Designing a minibinder for adenosylcobinamide kinase

The target is adenosylcobinamide kinase from Desulfovibrio.

Target sequence: MGSDITLFVGGASSGKSRLAEACAERLASSRLYIATMRPMDAEAELRVARHRARRGAGWQTVEAGAQLRASLEACPEAGVLLLDSLGSWISGMLCQVYAPDKDIQDSFPASPAQLDQCEEDVQQELEAFFAALPALTRPLVVVSEEAGLGLVPADPLSRRFRDILGRSNQRLAACANRVQLVSCGLALRLK

Starting binder, 65 residues: MEELVRKSEEALEILKEKISGKAYEKLYRAYEKLRREAEEDPGNEEKYRKLKDLYGFLEFVIAMQ

Predicted complex (target, then binder):
């Protein structure tokens, strides 16, 4: 049995997370939610807890760290993995460009060279993630964002994010067995 | 200037609820630095643009949540 990868891609408020959760529920009774929000305090822990309560029994939650690939090995007893979302993980990685504690004082907002380095760091982790997918033995459901149909962002980092996300979605779609475009709460099968 | 500051602070308040406290504190410090620099040198187009670019990124991150 080869890998079983389903991609749900859609815009903000499209319903993509709900449809992906329903898909994962049909695939297995024990399910792992890989959260890409990065809670580091008590209020963030409460937001994660409310998410768990909404999903109900049969779900466990882990937070994706900077090493996204590592989350694929979490919770071996779960019968399906749900990553929600790839776009949130990418934006979280890119936010570090604006961190004042880094030695980037002459180029804030980041210089073209610093944007290139940040993108390279993200791409290296995404490459590791994609390289692990063929060996994955559990079904994977991925939620990602469609950000290319809106206005082009004015700031350089957001333009980089949009491009990285679009290329990553192409990689996911090439690996996936099923690709669903979600709009208005409805899925259109692309693959 | 005043509108950009107001909008930036509104965006930061929204993000305070959506990202880690450590990440929020870093973004807030970056904002304070850029705001202060722009306010201390009025008419400096580059300093204004830096603050505007940060605001643009904040709004884009919010929209993706």
């Amino acid at each position: 049995m080869g890998s079983d990868i389903t991609l749900f891609v859609g815009g903000a408020s499209s319903g993509k997370s709900r449809l992906a959760e329903a898909c994962a529920e049909r695939l297995a009774s024990s399910r792992l939610y890989i959260a890409t929000m990065r809670p580091m305090d008590a209020e963030a822990e409460l937001r994660v807890a409310r998410h768990r309560a909404r999903r109900g029994a049969g779900w466990q939650t882990v937070e994706a760290g900077a090493q996204l690939r590592a989350s694929l090995e979490a919770c071996p007893e779960a019968g399906v993995l749900l990553l929600d979302s790839l776009g949130s993980w990418i934006s979280g990685m890119l936010c570090q460009v604006y961190a004042p504690d880094k030695d980037i004082q002459d180029s804030f907002p980041a210089s073209p060279a610093q944007l290139d380095q940040c993108e390279e760091d993200v791409q290296q982790e995404l490459e590791a993630f994609f390289a692990a997918l063929p060996a994955l033995t559990r079904p994977l459901v991925v939620v990602s964002e469609e950000a290319g149909l809106g206005l082009v962002p004015a700031d350089p980092l957001s333009r980089r994010f949009r491009d990285i996300l679009g290329r990553s979605n192409q990689r996911l779609a090439a690996c996936a067995n099923r690709v669903q475009l979600v709009s208005c709460g409805l899925a259109l099968r692309l693959k | 200037m005043e509108e950009l500051v107001r909008k930036s602070e509104e965006a930061l308040e929204i993000l305070k609820e959506k990202i880690s406290g450590k990440a929020y504190e870093k973004l807030y410090r970056a904002y304070e630095k850029l705001r202060r620099e722009a306010e201390e040198d009025p008419g400096n187009e580059e300093k204004y643009r830096k603050l505007k670019d940060l605001y643009g990124f904040l709004e884009f991150v919010i929209a993706m949540q």

Every structure and binding outcome here is a computational prediction, and none comes from an assay.

1. F60Y is likely an improvement. Position 60, on the binder's third helix, rests against the target's P153, S158 and F161 with either ring. Tyrosine may suit this partly polar pocket by keeping the aromatic surface and adding a hydroxyl, though no new hydrogen bond appears. Elsewhere, the binder's K33 reaches target F108 and its V61 reaches S91. This variant becomes the baseline.

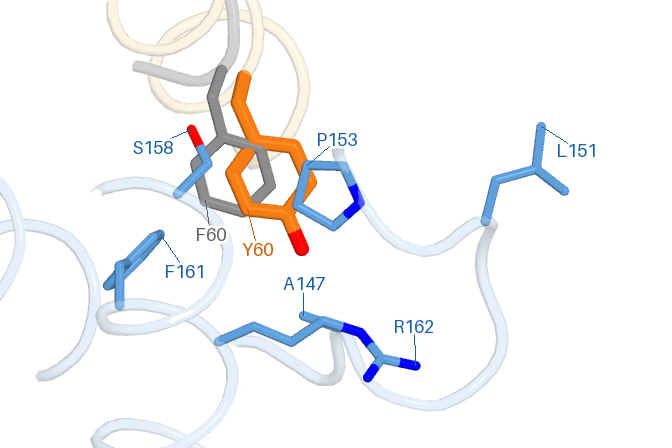
F60Y near target P153, S158 and F161, with the old side chain in gray, the new one in orange and target residues in blue. Throughout, dashed lines are the polar contacts of just the one model drawn; the text goes by what most predictions agree on, which may be fewer bonds.

2. With F57Y, the binder is predicted to grip the target about the same. F57, a turn earlier on that helix, lies against the target's L94, C95, Y98, L157 and S158. Tyrosine hydrogen-bonds to the backbone of target S91 and reaches F161, but leaves L94 and Y98 as the pose shifts. The gains and losses seem to cancel, and F57 stays.

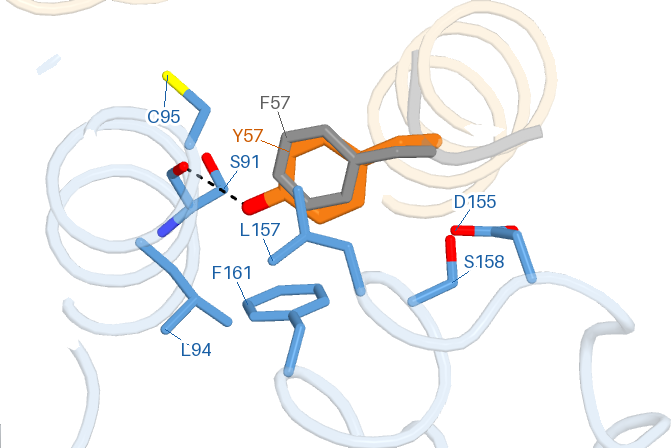
F57Y among target S91, L94, C95, L157, S158 and F161.

3. One would expect the Y60W variant to bind more weakly than the baseline. Tyrosine fits against the target's P153, S158 and F161, whereas tryptophan leaves the binder without a reliable placement. Its double ring may be too bulky for the pocket. Y60 stays.

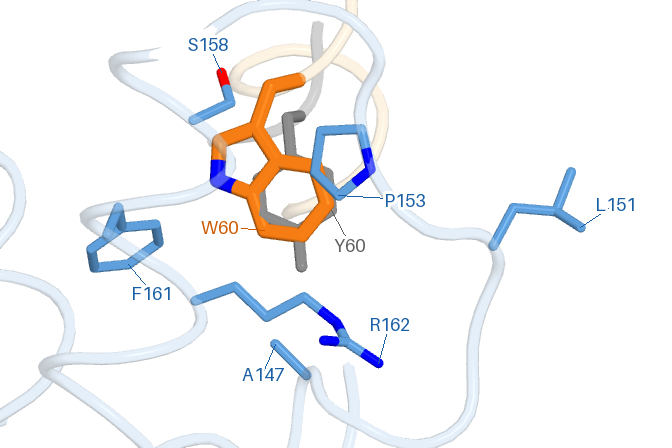
Y60W beside target P153, S158 and F161.

4. Under G21A, the modelled interface becomes neither stronger nor weaker. Alanine generally favors a helix more than glycine does, but here, at the start of the binder's second helix, neither residue holds a lasting contact with the target. The swap is not kept.

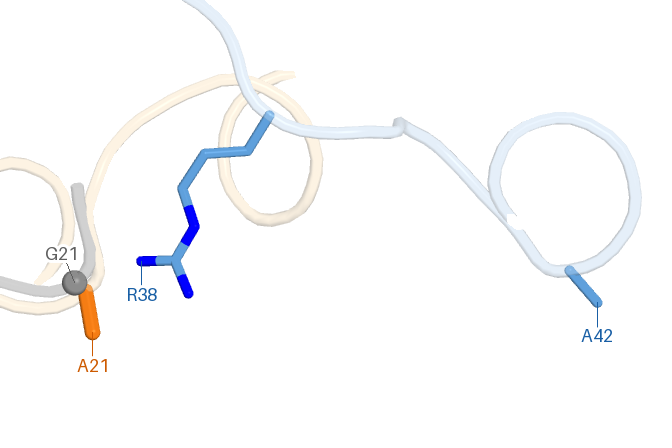
G21A near target R38 and A42.

5. F57D is likely a major setback. It replaces the ring lying against the target's L94, C95, Y98 and L157 with a short, charged side chain, and no trustworthy pose emerges. Aspartate probably covers too little of this greasy patch and is costly to strip of water. The baseline keeps F57.

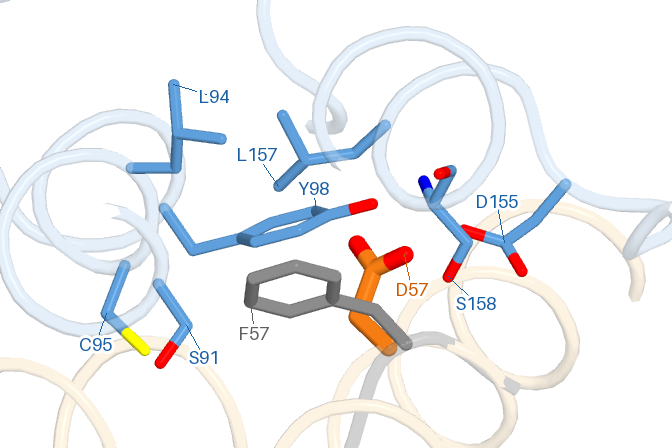
F57D laid onto the earlier design's pose, near target L94, C95, Y98 and L157.

6. With K26N, the binder should grip the target about the same. K26, on the second helix, touches the target's A99 and forms a salt bridge with D101. Asparagine gives up the bridge and settles against Y98 and A99, while the binder's R29 reaches target P100. That salt bridge looks dispensable, but the swap offers no advantage and is dropped.

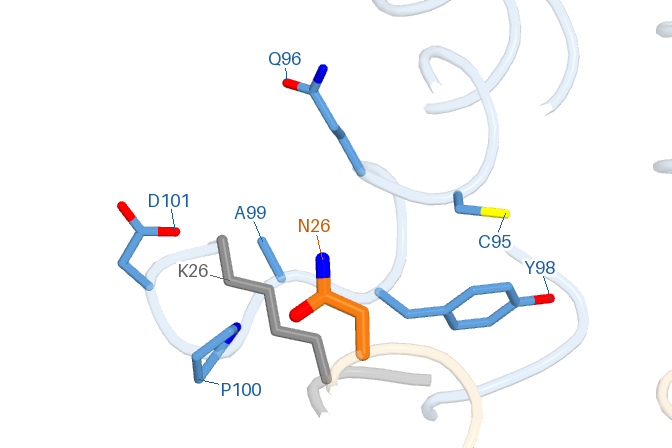
K26N beside target Y98, A99 and D101.

7. One would expect the variant combining K22E and Y60A to bind far more weakly than the baseline. K22, early in the second helix, has no regular target partner, while Y60 covers the target's P153, S158 and F161. The pair yields no dependable pose. Losing the ring is the more obvious suspect, although the charge reversal could also contribute. Neither swap is kept.

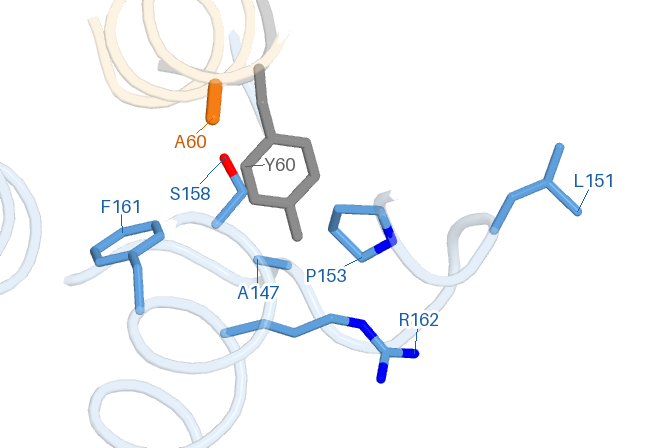
Y60A near target P153, S158 and F161.

8. Under I19Q, the interface is predicted to weaken. I19 sits in the loop between the binder's first two helices and only grazes the target's P39, yet with glutamine the pose becomes uncertain. So light a contact hardly explains the result; perhaps isoleucine helps hold the loop in shape. It stays.

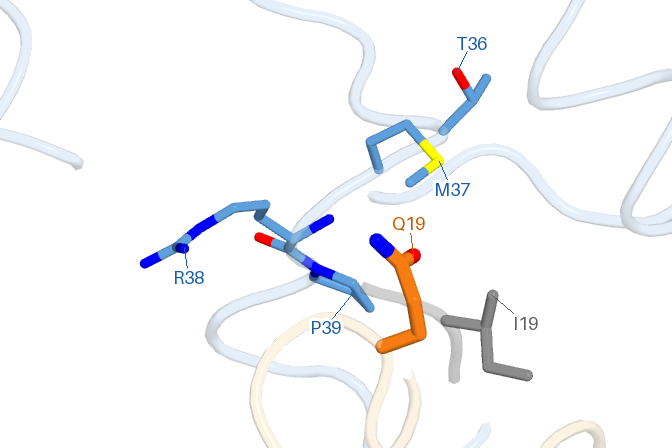
I19Q laid onto the earlier design's pose, near target R38 and P39.

9. A30F is likely a setback. The small A30, midway along the second helix, tucks against the target's Y98 and A99. With phenylalanine there, the binder finds no convincing position, plausibly because the surfaces already meet too closely to admit a ring. The baseline keeps alanine.

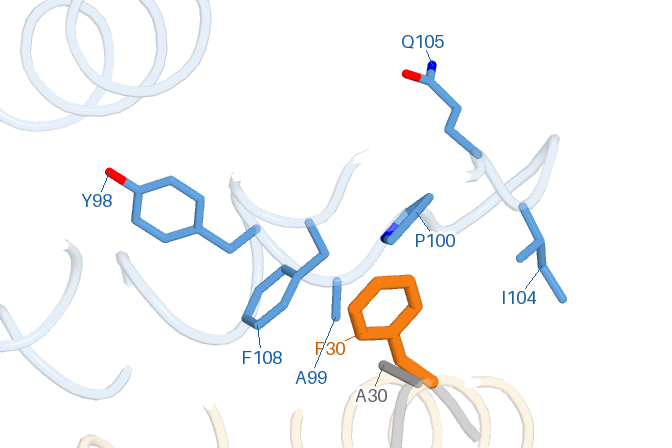
A30F beside target Y98, A99 and F108.

10. With E37H, the binder is predicted to grip the target better. Glutamate, late in the second helix, has no consistent contact, but histidine lies against F108 in a target loop. The binder's K47 also meets F108 as K33 leaves it, and its L34 picks up Y98 and P109. A ring probably makes a better neighbor for F108, and removing a negative charge near target D106 may help too. E37H joins the baseline.

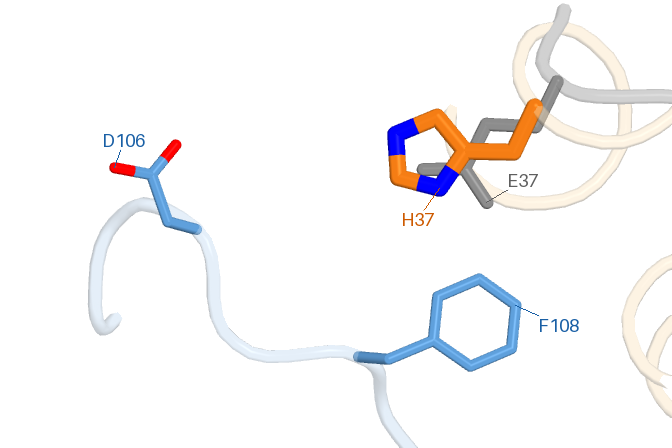
E37H near target D106 and F108.

11. One would expect the L27R variant to bind just as tightly as the baseline. L27, on the second helix, touches the target's C95. Arginine keeps that contact and hydrogen-bonds to S91 and the backbone of S88, while the binder's K26 loses its salt bridge to target D101. The new bonds may only repay that loss and the cost of tucking in a charge. L27 stays.

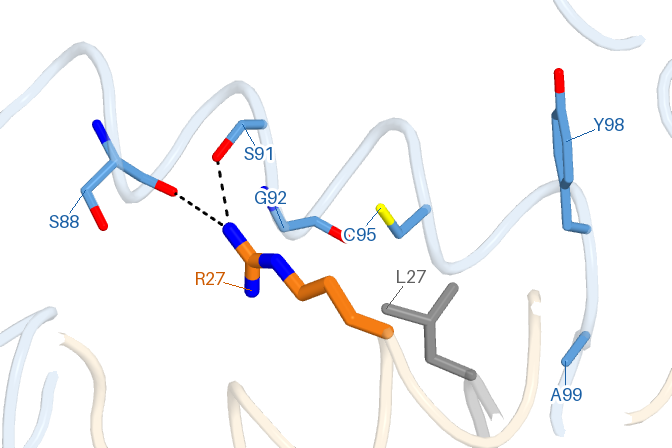
L27R beside target S88, S91 and C95.

12. Under H37D and D53K together, the interface is predicted to become much weaker. H37 had rested on the target's F108, and D53, on the third helix, on D155 and P156. No credible pose survives. Lysine near D155 looks attractive on charge alone, but the pair also trades a ring for an acid near target D106. The two effects cannot be separated, and both swaps are discarded.

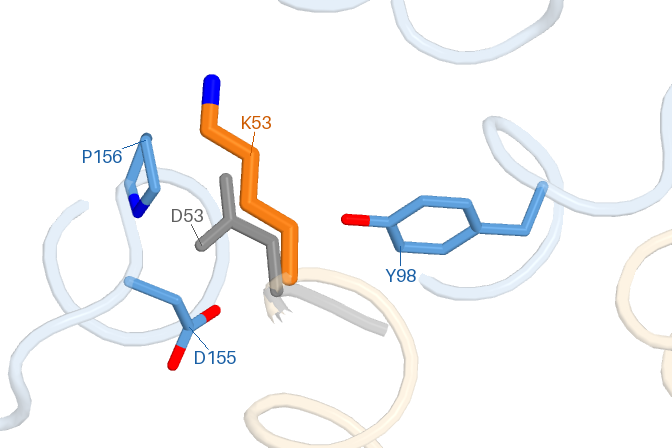
D53K laid onto the earlier design's pose, near target D155 and P156.

13. The pairing of L54F and Y60F is likely a major setback. On the third helix, F54 meets the target's Y98 as leucine did, and F60 keeps tyrosine's partners while adding R162. The binder's V61 loses target S91, but these small changes do not explain so large a drop. Undoing the first variant's gain may be part of it, though L54F could share the blame. The baseline is unchanged.

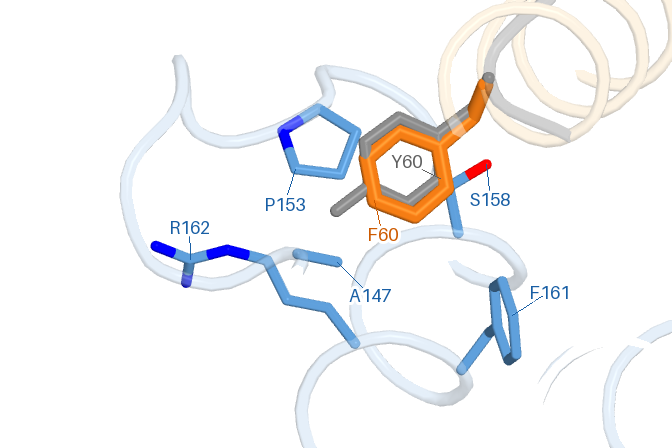
Y60F among target P153, S158, F161 and R162.

14. With K18R, the binder should grip the target about the same. At the end of the first helix, lysine just brushes the target's M37, while the arginine variant makes a backbone-to-backbone hydrogen bond with R38. Such a bond needs no particular side chain, which may be why trading one long, positive residue for another matters little. K18 stays.

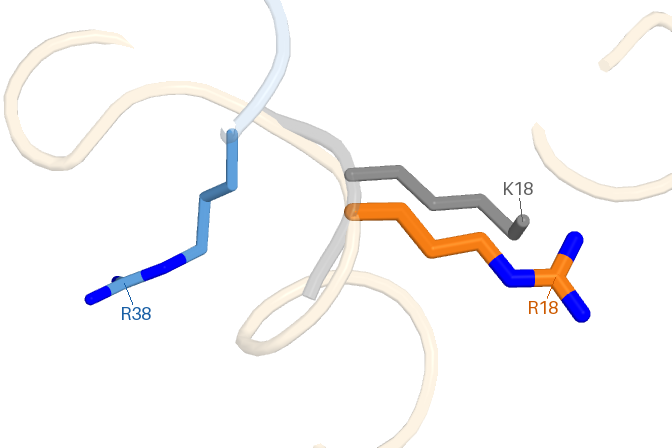
K18R near target R38, with the old binder laid onto the new pose.

15. One would expect the variant carrying L51Y and L54Y to bind more tightly than the baseline. Both sit on the third helix. Position 51 has no persistent target contact before or after, while Y54 takes over leucine's place against target Y98, possibly offering it a broader face. The second helix also resettles: A23 gains target C95 and K26 gains Q96 and A99, while L34 and H37 leave F108. Neither swap can be credited alone, and both enter the baseline.

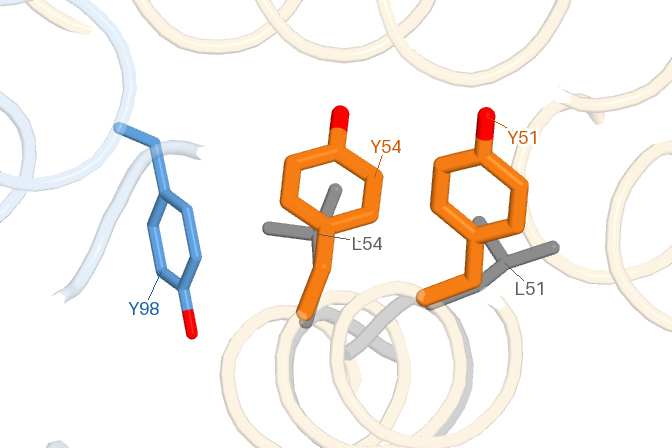
L54Y and L51Y, shown with target Y98.

16. Under K50R, the modelled interface becomes much weaker. K50, on the third helix, leans on the target's F108, but arginine moves to P109 and S111 and the pose shifts. The binder's A23 and K26 lose target C95 and A99, and its K33 loses a hydrogen bond to the backbone of S107. In this setting, the larger side chain seems to unseat the second helix. The swap is not kept.

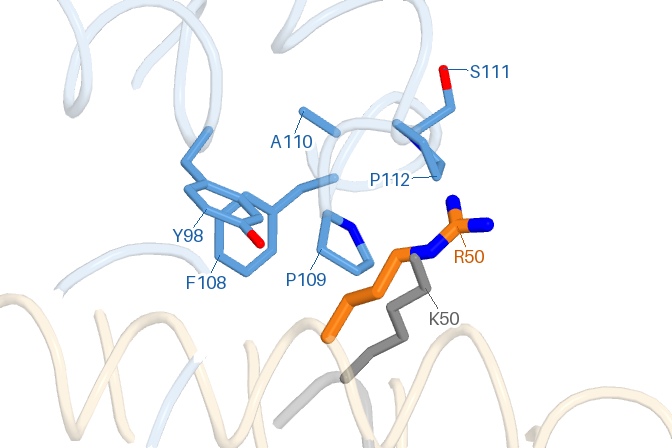
K50R near target F108, P109 and S111.

17. The combination of A23E and K50R is likely an improvement. Position 23, early in the second helix, moves from the target's C95 to T36, and the binder's K16, K18 and S20 gain backbone hydrogen bonds with target R38 and T36. This time R50 keeps F108, adds Y98 and A110, and hydrogen-bonds to the backbone of P109 and A110. Since K50R alone fares badly, A23E makes the difference, perhaps by favoring a pose in which arginine fits. Glutamate is untested on its own, and both swaps are kept.

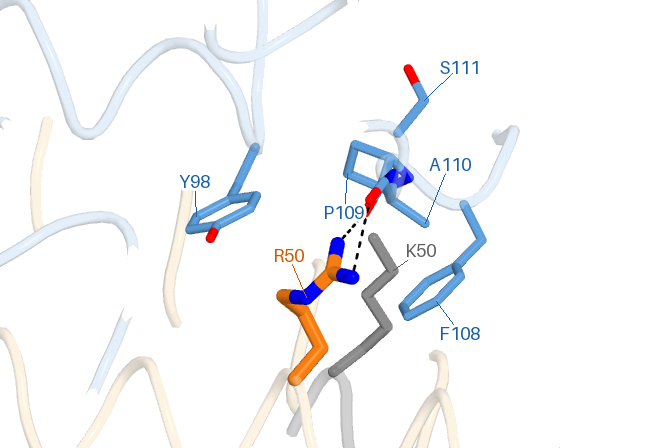
K50R, in the variant with A23E, beside target Y98, F108, P109 and A110.

This last variant is the best overall. It carries A23E, E37H, K50R, L51Y, L54Y and F60Y, has a confidently modelled interface, and is predicted to bind far better than the starting design.

Final binder: MEELVRKSEEALEILKEKISGKEYEKLYRAYEKLRRHAEEDPGNEEKYRRYKDYYGFLEYVIAMQ

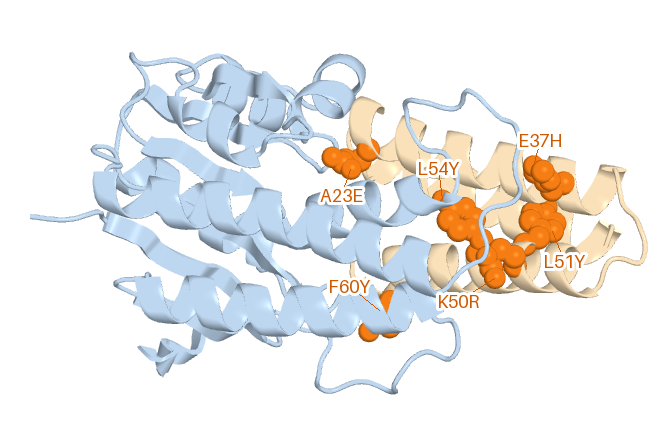
The final complex, with the target in pale blue, the binder in pale orange and the side chains that differ from the start as orange spheres.

For this target, the predictions favor a row of aromatic side chains on the binder's third helix. Tyrosine does best at position 60, against target P153, S158 and F161. Position 57 takes phenylalanine or tyrosine beside target L157, and Y54, introduced with Y51, covers target C95 and Y98. Beyond them, the binder's M64 rests on target E145, A147 and F161.

Around the target's F108 loop, the models favor histidine at binder position 37 and arginine at 50, the latter only alongside E23. Positive side chains on the second helix complement the loop's acids, with the binder's R29, K33 and R36 pairing with target D101, D103 and D106, although those roles are not tested by swaps. The binder's stretch from K16 to S20 adds backbone bonds to target T36 and R38, and is best left with isoleucine at 19.

The predictions argue against extra bulk at binder positions 30 and 60, aspartate at 57, and the paired swaps that remove the ring at 37 or the tyrosine at 60. Extra hydrogen bonds alone, as at 18, 27 and 57, bring no predicted gain, and a swap that hurts by itself may still suit the target in the right company.